Side-chain changes in a nanobody modelled against a bacterial MmcQ/YjbR family protein

The target was a bacterial DNA-binding protein of the MmcQ/YjbR family, with the sequence: MDKQQLLDYCLMKPGSEQDYQSDWQADRVRVAEKMFALIGEAYGRPVISLKCGIELAEQLRDRHAEIIPGYYLNKAHWNSVYLDGALPDSQFYQLIDISYQLVVAGLSKKKRQELGI

Its site drew on helices (D23, W24, K111), strands (R28, R30, K34, M35, K51, W78) and loops (A32, E33, Y72 to K75, L107), forming a surface rich in basic and aromatic side chains.

The binder was a nanobody (VHH) with the starting sequence: QVQLVESGGGLVQAGGSLRLSCAASGRTDAIYAMGWFRQAPGKEREFVAAIYWSSGTTYYADSVKGRFTISRDNAKNTVYLQMNSLKPEDTAVYYCAADVDEVDDLSKAKFYDYWGQGTQVTVSS

This is the structural model for those sequences.
């Protein structure tokens, strides 16, 4: 999976904004100042870290060696997905969609209305 | 954006007590956790205590366990640090920090984006 393709896909999400966090050496993507994607490294390998429901997050980790508990993130709600594994590109996009929708669902109604989402 | 303002620092004798406050404003609905760090002259900034905003779960550096208590008042968007049995080695500038990214290691300064200006605590022998 290509890092720039993932970043571009994240940035197509309504209200998404990117910055680079130099202390983490990672590209961070947020909606309404809440992170839904983090593209960096874990254990020397490139990863995208994404929010997920607790039950699905555990199921994904059980089924896929490329999916590990969120690296430096809440281990119940975040997974890190290796970019250099065998996971199909379409599944990366699906996991990004899940993360984005979870974060947006957690925003106040006022904030969602301000962003048109 | 979150703005943080510390207060409550000052001069106190060893064995005394002091209570720090940190008031948050701006996007306070984004706060996931808050922490206290301190920096003595010539030393690196070190972790003191942290609290998860929703659960109220707390963490402490070993050097302050049993002496310091972190707490929060969600209605006032304020975190507190009650410091008891103060020692001269507690002398430092104390900083409040806020995490909005849901990090799992609240003891690392690099994971906090938002910082206050700091408040001086001086413990005389």
């Amino acid at each position: 999976m290509d890092k720039q393709q993932l970043l571009d896909y994240c940035l197509m999400k309504p209200g998404s904004e990117q910055d680079y966090q130099s202390d983490w050496q990672a590209d961070r993507v947020r909606v309404a100042e809440k992170m839904f994607a983090l593209i960096g490294e874990a254990y020397g390998r490139p990863v995208i870290s994404l929010k997920c429901g607790i039950e699905l997050a555990e199921q994904l980790r059980d089924r896929h060696a490329e999916i590990i508990p969120g690296y430096y993130l809440n281990k119940a709600h975040w997974n890190s997905v290796y970019l250099d594994g065998a996971l199909p590109d379409s599944q990366f996009y699906q996991l990004i969609d899940i993360s984005y929708q979870l974060v947006v669902a957690g925003l106040s109604k006022k904030k969602r209305q301000e962003l048109g989402i | 954006q979150v703005q943080l303002v510390e207060s409550g620092g000052g001069l106190v004798q060893a064995g005394g007590s002091l209570r720090l406050s940190c008031a948050a404003s701006g996007r306070t609905d984004a706060i996931y956790a808050m922490g206290w760090f301190r920096q003595a002259p010539g030393k690196e900034r070190e972790f003191v205590a942290a609290i998860y905003w929703s659960s109220g779960t707390t963490y402490y550096a070993d050097s302050v366990k049993g002496r310091f208590t972190i707490s929060r008042d969600n209605a006032k968007n304020t975190v507190y640090l009650q410091m008891n049995s103060l020692k001269p080695e507690d002398t430092a500038v104390y900083y409040c920090a806020a995490d909005v990214d849901e990090v799992d290691d609240l003891s690392k300064a690099k994971f906090y984006d938002y910082w206050g200006q700091g408040t001086q605590v001086t413990v005389s022998s």

Residues are numbered sequentially along each chain, without an antibody numbering scheme. Every structure and outcome described here was computed, and none was measured. In each round, a script applied one or more changes to the best design so far, called the baseline.

The first round tested F111A in the binder's third complementarity-determining loop (CDR3), removing a ring that lay against target W24 and Y72. Of the two, the baseline and the F111A variant, neither was predicted to be the better binder. Alanine kept no lasting contact with the target, suggesting that the ring's packing was dispensable in this design. The change was not kept.

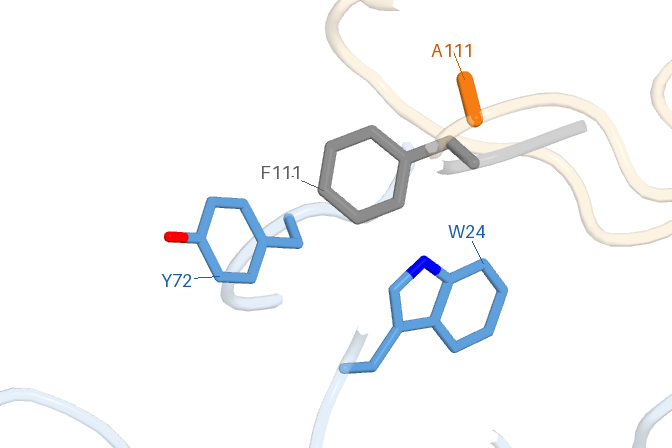
F111A beside target W24 and Y72, with the old side chain in gray, the new one in orange and target residues in blue. The close-ups each come from a single predicted structure, whose polar contacts are dashed; a bond that most other predictions lack is treated as absent in the text.

Round two made the change R27K in CDR1, where arginine hydrogen-bonded to the backbone of target A32 and rested against target K111 despite their like charges. R27K was a predicted setback. Lysine formed a salt bridge with target E33, but the bond to A32 disappeared. Binder A30 and V100 lost their backbone hydrogen bonds to target K34, although binder D29 gained such a bond, and binder Y32 let go of target N74. The new ion pair apparently did not compensate for this rearrangement.

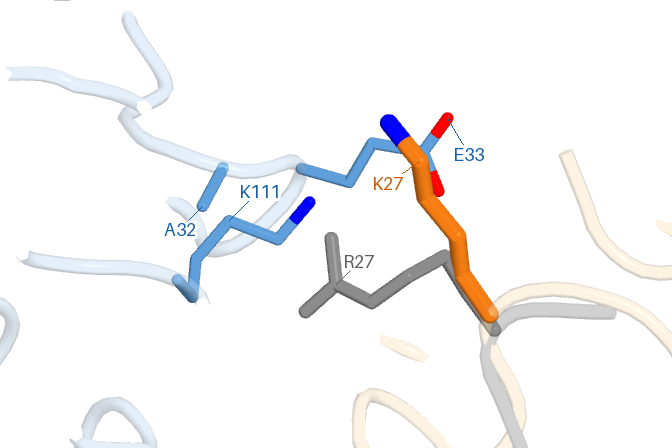
R27K with target A32, E33 and K111.

In round three, D99E lengthened a CDR3 side chain that had no persistent contact with the target. The change was predicted to make the nanobody a tighter binder than the baseline. Glutamate found no lasting partner either, so the contacts did not explain the gain. D99E was carried forward.

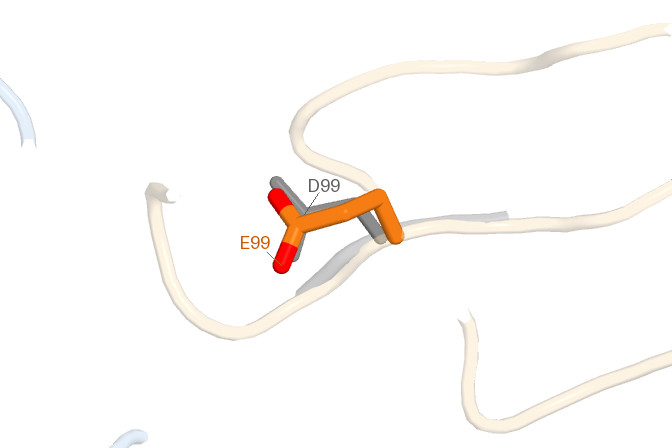
D99E, with no target residue near enough to be drawn.

Round four introduced G56D at a CDR2 position that likewise did not engage the target. Between the baseline and the G56D variant, the predictions favored neither. The aspartate also stayed out of contact, and its charge was probably too remote from the basic site to matter. Glycine was retained.

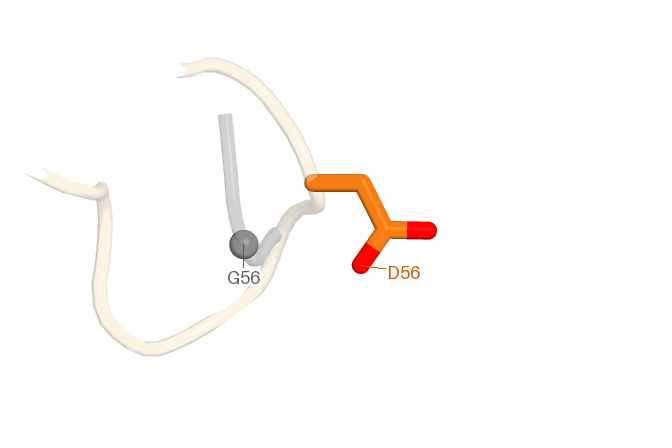
G56D, with no target residue close enough to appear.

Round five tested D113Y in CDR3, replacing an aspartate that formed salt bridges with target R28 and R30. D113Y was computed to be a large setback. Tyrosine leaned against R28 but offered no charge to either arginine. Binder D101 also lost its salt bridge with target R30, and binder R27 its hydrogen bond to target A32. The arginine pair appeared to need a compact acidic partner here, for which aromatic packing was a poor substitute.

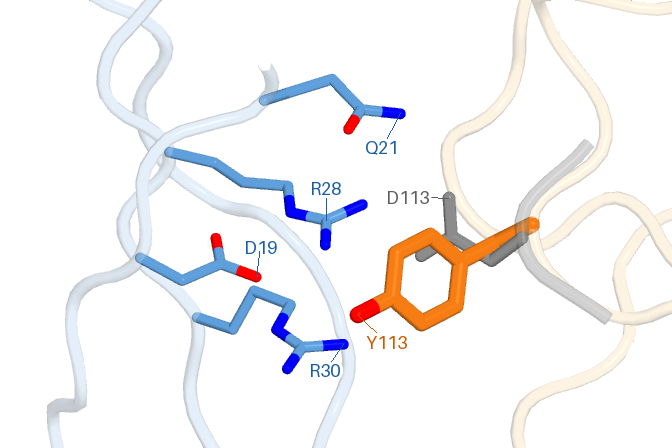
D113Y with target D19, Q21, R28 and R30.

In round six, E102D shortened a CDR3 glutamate that formed a salt bridge with target K51, touched and hydrogen-bonded to W78, and bonded backbone to backbone with N74. The change was expected to leave binding neither tighter nor looser. Aspartate lost the salt bridge but kept the other interactions, adding packing and further hydrogen bonding with N74. Meanwhile, binder Y32 bonded to target K51, and binder R27 settled against target A32. These gains plausibly offset the loss, and the baseline kept its glutamate.

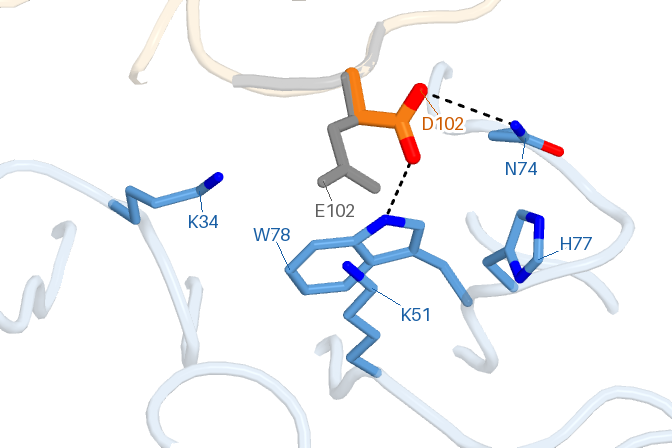
E102D with target K34, K51, N74, H77 and W78.

Round seven returned to the binder ring that lay against target W24 and Y72, this time with F111E. Of the two designs, the baseline was by far the better predicted binder. The variant could not be placed reliably on the target, so its contacts were unknown. Since alanine had been tolerated, the likely problem was the cost of stripping water from a carboxylate beside the target's aromatic rings.

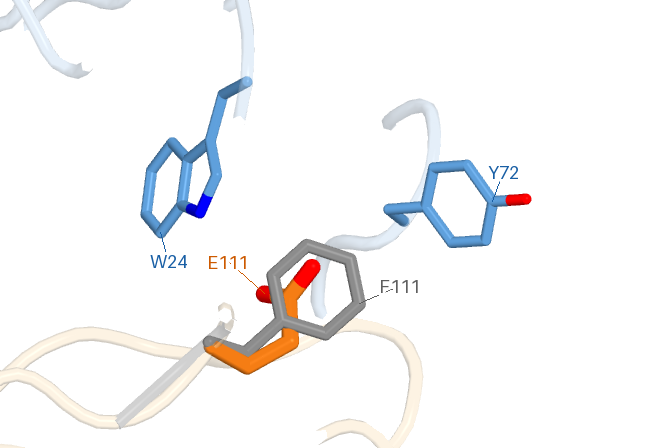
F111E, with the variant laid onto the earlier design's pose, beside target W24 and Y72.

Round eight made the change D101N in CDR3, where aspartate sat against target W24 and M35 and formed salt bridges with R28 and R30. D101N was a predicted improvement. Asparagine preserved the packing and exchanged the salt bridges for a hydrogen bond to R28. With binder D113 already pairing with the arginines, a neutral amide may have been easier to bury beside tryptophan and methionine. D101N joined D99E in the baseline.

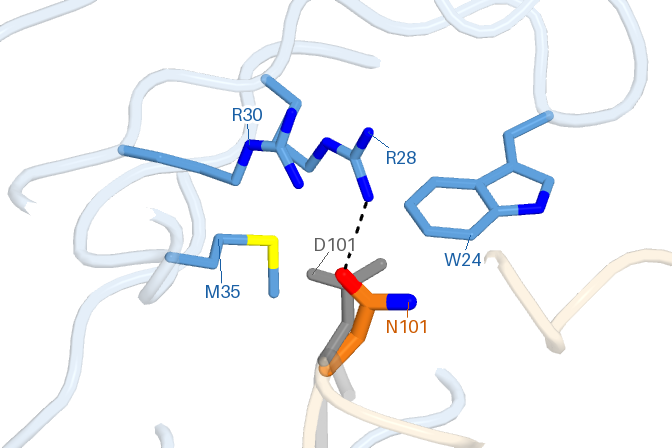
D101N with target W24, R28, R30 and M35.

Round nine combined R27L and Y32F in CDR1. The arginine had touched target A32 and K111 and bonded to the A32 backbone, while the tyrosine had hydrogen-bonded to target N74. Together, the changes were predicted to loosen binding. Leucine made no lasting contact, phenylalanine only grazed target K51, and binder Q1 lost its backbone hydrogen bond to target E33. Removing polar groups probably weakened the loop's attachment, though the cost could not be assigned to either change.

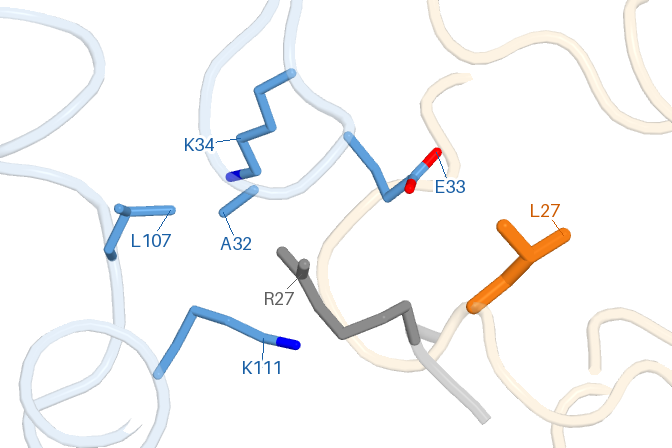
R27L with target A32, E33, K34, L107 and K111.

Round ten paired Y32K with F111I, altering the binder's hydrogen-bond partner for target N74 and its ring against target W24 and Y72. Between baseline and variant, the predictions favored the baseline by a wide margin. No dependable binding arrangement emerged. Lysine may have been repelled by the basic site, or the branched isoleucine may have fitted poorly against the aromatic rings, but the round could not separate these possibilities.

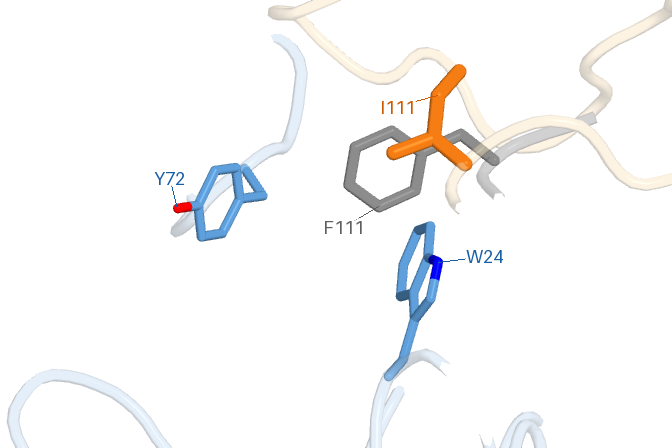
F111I with target W24 and Y72.

Round eleven joined R27S in CDR1 to V103Y in CDR3. The arginine had engaged target A32 and K111, whereas the valine only brushed target Y72, L73 and N74. The pair was a large predicted setback. Serine hydrogen-bonded to target E33, and tyrosine bonded to target W24 while pressing against W24, L38, Y72 and L73. However, W24 lost its packing with binder N101 and its hydrogen bond to the backbone of binder K110. The bulky tyrosine may have displaced more useful contacts, although the missing arginine could also have contributed.

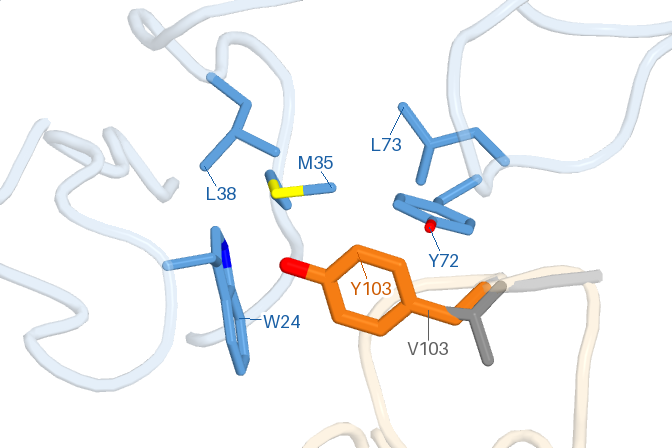
V103Y with target W24, M35, L38, Y72 and L73.

Round twelve tested R27F with D104N. Besides the arginine facing target A32 and K111, this replaced a CDR3 aspartate that formed a salt bridge with target K75, lay against Y72 and L73, and bonded backbone to backbone with Y72. The changes were expected to make the nanobody a looser binder. Phenylalanine covered target A32, E33 and K111 without the arginine's hydrogen bond. Asparagine kept the packing and backbone bond but traded the salt bridge for a hydrogen bond to the L73 backbone. Either lost interaction could have been responsible, and new contacts from binder Y32 to target K51 and binder E102 to target H77 seemingly did not compensate.

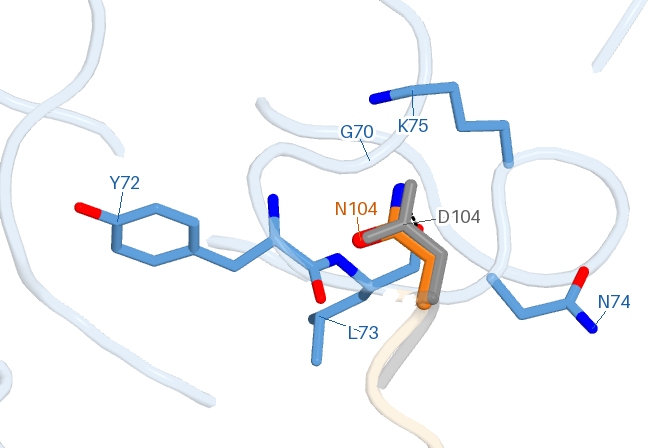
D104N with target G70, Y72, L73, N74 and K75.

In round thirteen, D104F alone replaced the binder aspartate that lay along target Y72 and L73 and paired with K75. Of the two designs, the baseline was much the better binder in the predictions. Phenylalanine retained the backbone bond to Y72 and touched L73 and K75, but could form no salt bridge. The added contacts with target K51 and H77 reappeared, while binder Y114 lost a hydrogen bond to target E33. Taken with the preceding round, this suggested that the K75 loop was best matched by a small, negatively charged side chain.

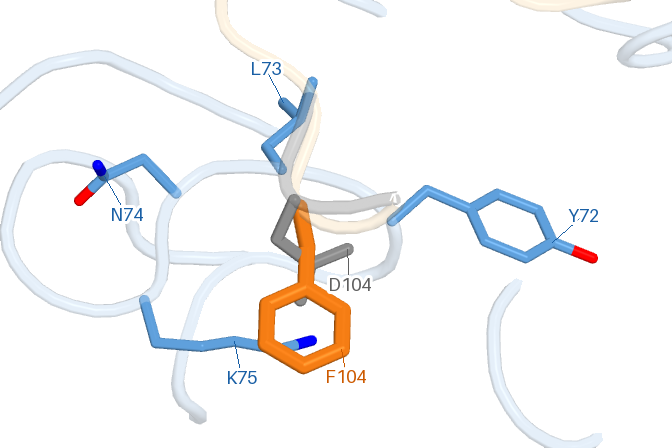
D104F with target Y72, L73, N74 and K75.

Round fourteen tested F111L, placing an aliphatic side chain where the binder's ring met target W24 and Y72. F111L was computed to be a setback. Leucine reached W24 but not Y72. Among other shifts, binder R27 moved from target K111 to E33, and binder Y114 lost its bond to that glutamate. Lost packing alone was an unlikely explanation, because alanine had been tolerated, albeit in an earlier baseline. A branched side chain may instead have disturbed how the binder sat.

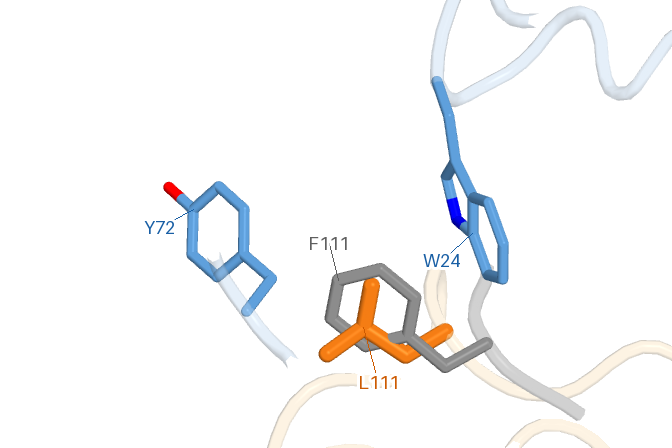
F111L with target W24 and Y72.

In round fifteen, V103A trimmed the CDR3 valine that lightly touched target Y72, L73 and N74. Relative to the baseline, the change was predicted to loosen binding. Alanine skimmed the same residues, and binder R27 gained contact with target E33, so the contacts offered no clear explanation.

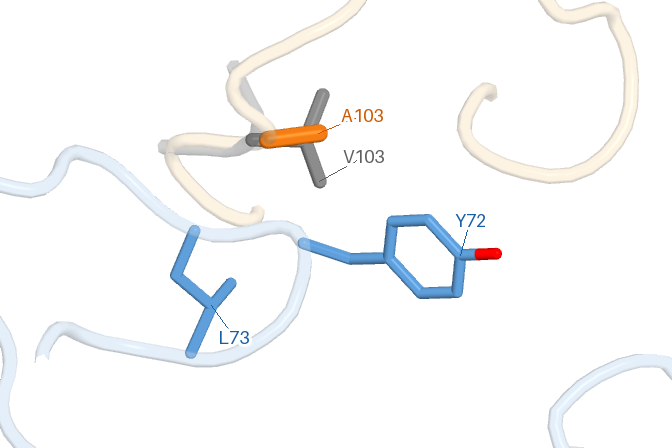
V103A with target Y72 and L73.

Round sixteen combined Y32D in CDR1 with Y114D in CDR3, replacing tyrosines that hydrogen-bonded to target N74 and E33, respectively. Of the two designs, the variant was predicted to be the better binder. Neither aspartate made a persistent contact with the target, so direct interactions did not account for the gain. Added negative charge may have complemented the basic site at longer range. Both changes were kept, and neither could be credited separately.

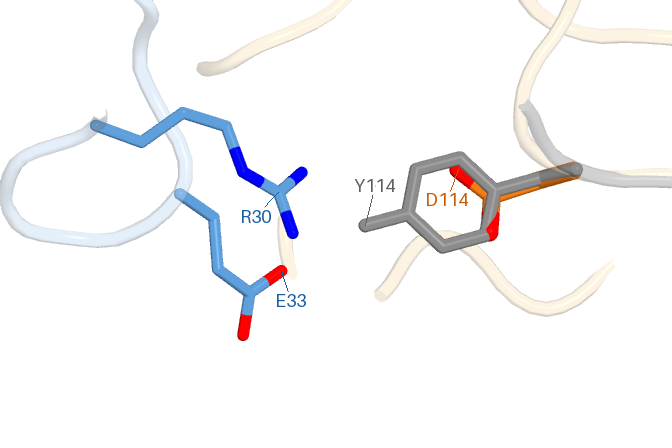
Y114D with target R30 and E33.

The best design overall carried Y32D, D99E, D101N and Y114D. It was predicted to bind far better than the starting nanobody, and its interface was modelled with confidence. Its sequence was: QVQLVESGGGLVQAGGSLRLSCAASGRTDAIDAMGWFRQAPGKEREFVAAIYWSSGTTYYADSVKGRFTISRDNAKNTVYLQMNSLKPEDTAVYYCAAEVNEVDDLSKAKFYDDWGQGTQVTVSS

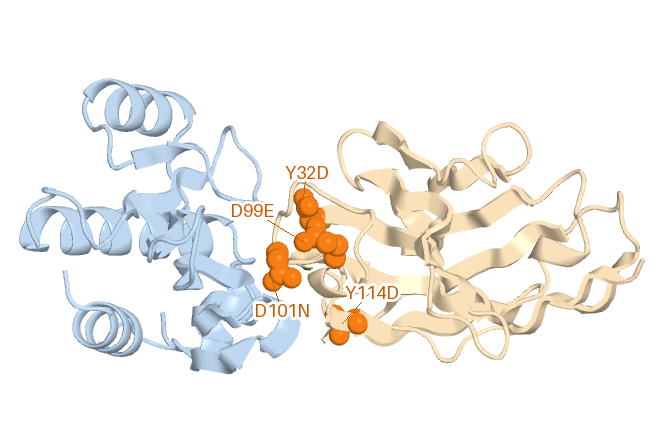
The final complex, with the target in pale blue, the binder in pale orange and the side chains that differ from the start as orange spheres.

Against this target, the predictions favored an interface carried mainly by CDR3, with acidic side chains facing basic ones. Binder D113 paired with target R28 and R30, and binder D104 with target K75, while binder position 102 accepted either glutamate or aspartate near target N74 and W78. At binder position 101, beside target W24, neutral asparagine was preferred to aspartate. Elsewhere on the binder, the predictions supported arginine at 27, bonded to the target A32 backbone, and valine at 103. Phenylalanine at 111 suited target W24 and Y72, although alanine was tolerated in the starting design. Glutamate at binder position 99 and the aspartates introduced together at 32 and 114 were favored without lasting target contacts.

The predictions argued against aromatic replacements for binder D104 and D113, glutamate or leucine at 111, lysine at 27, and alanine at 103. Other replacements at 27, phenylalanine or lysine at 32, tyrosine at 103, asparagine at 104 and isoleucine at 111 appeared only in unfavorable pairs, so the case against each was less certain.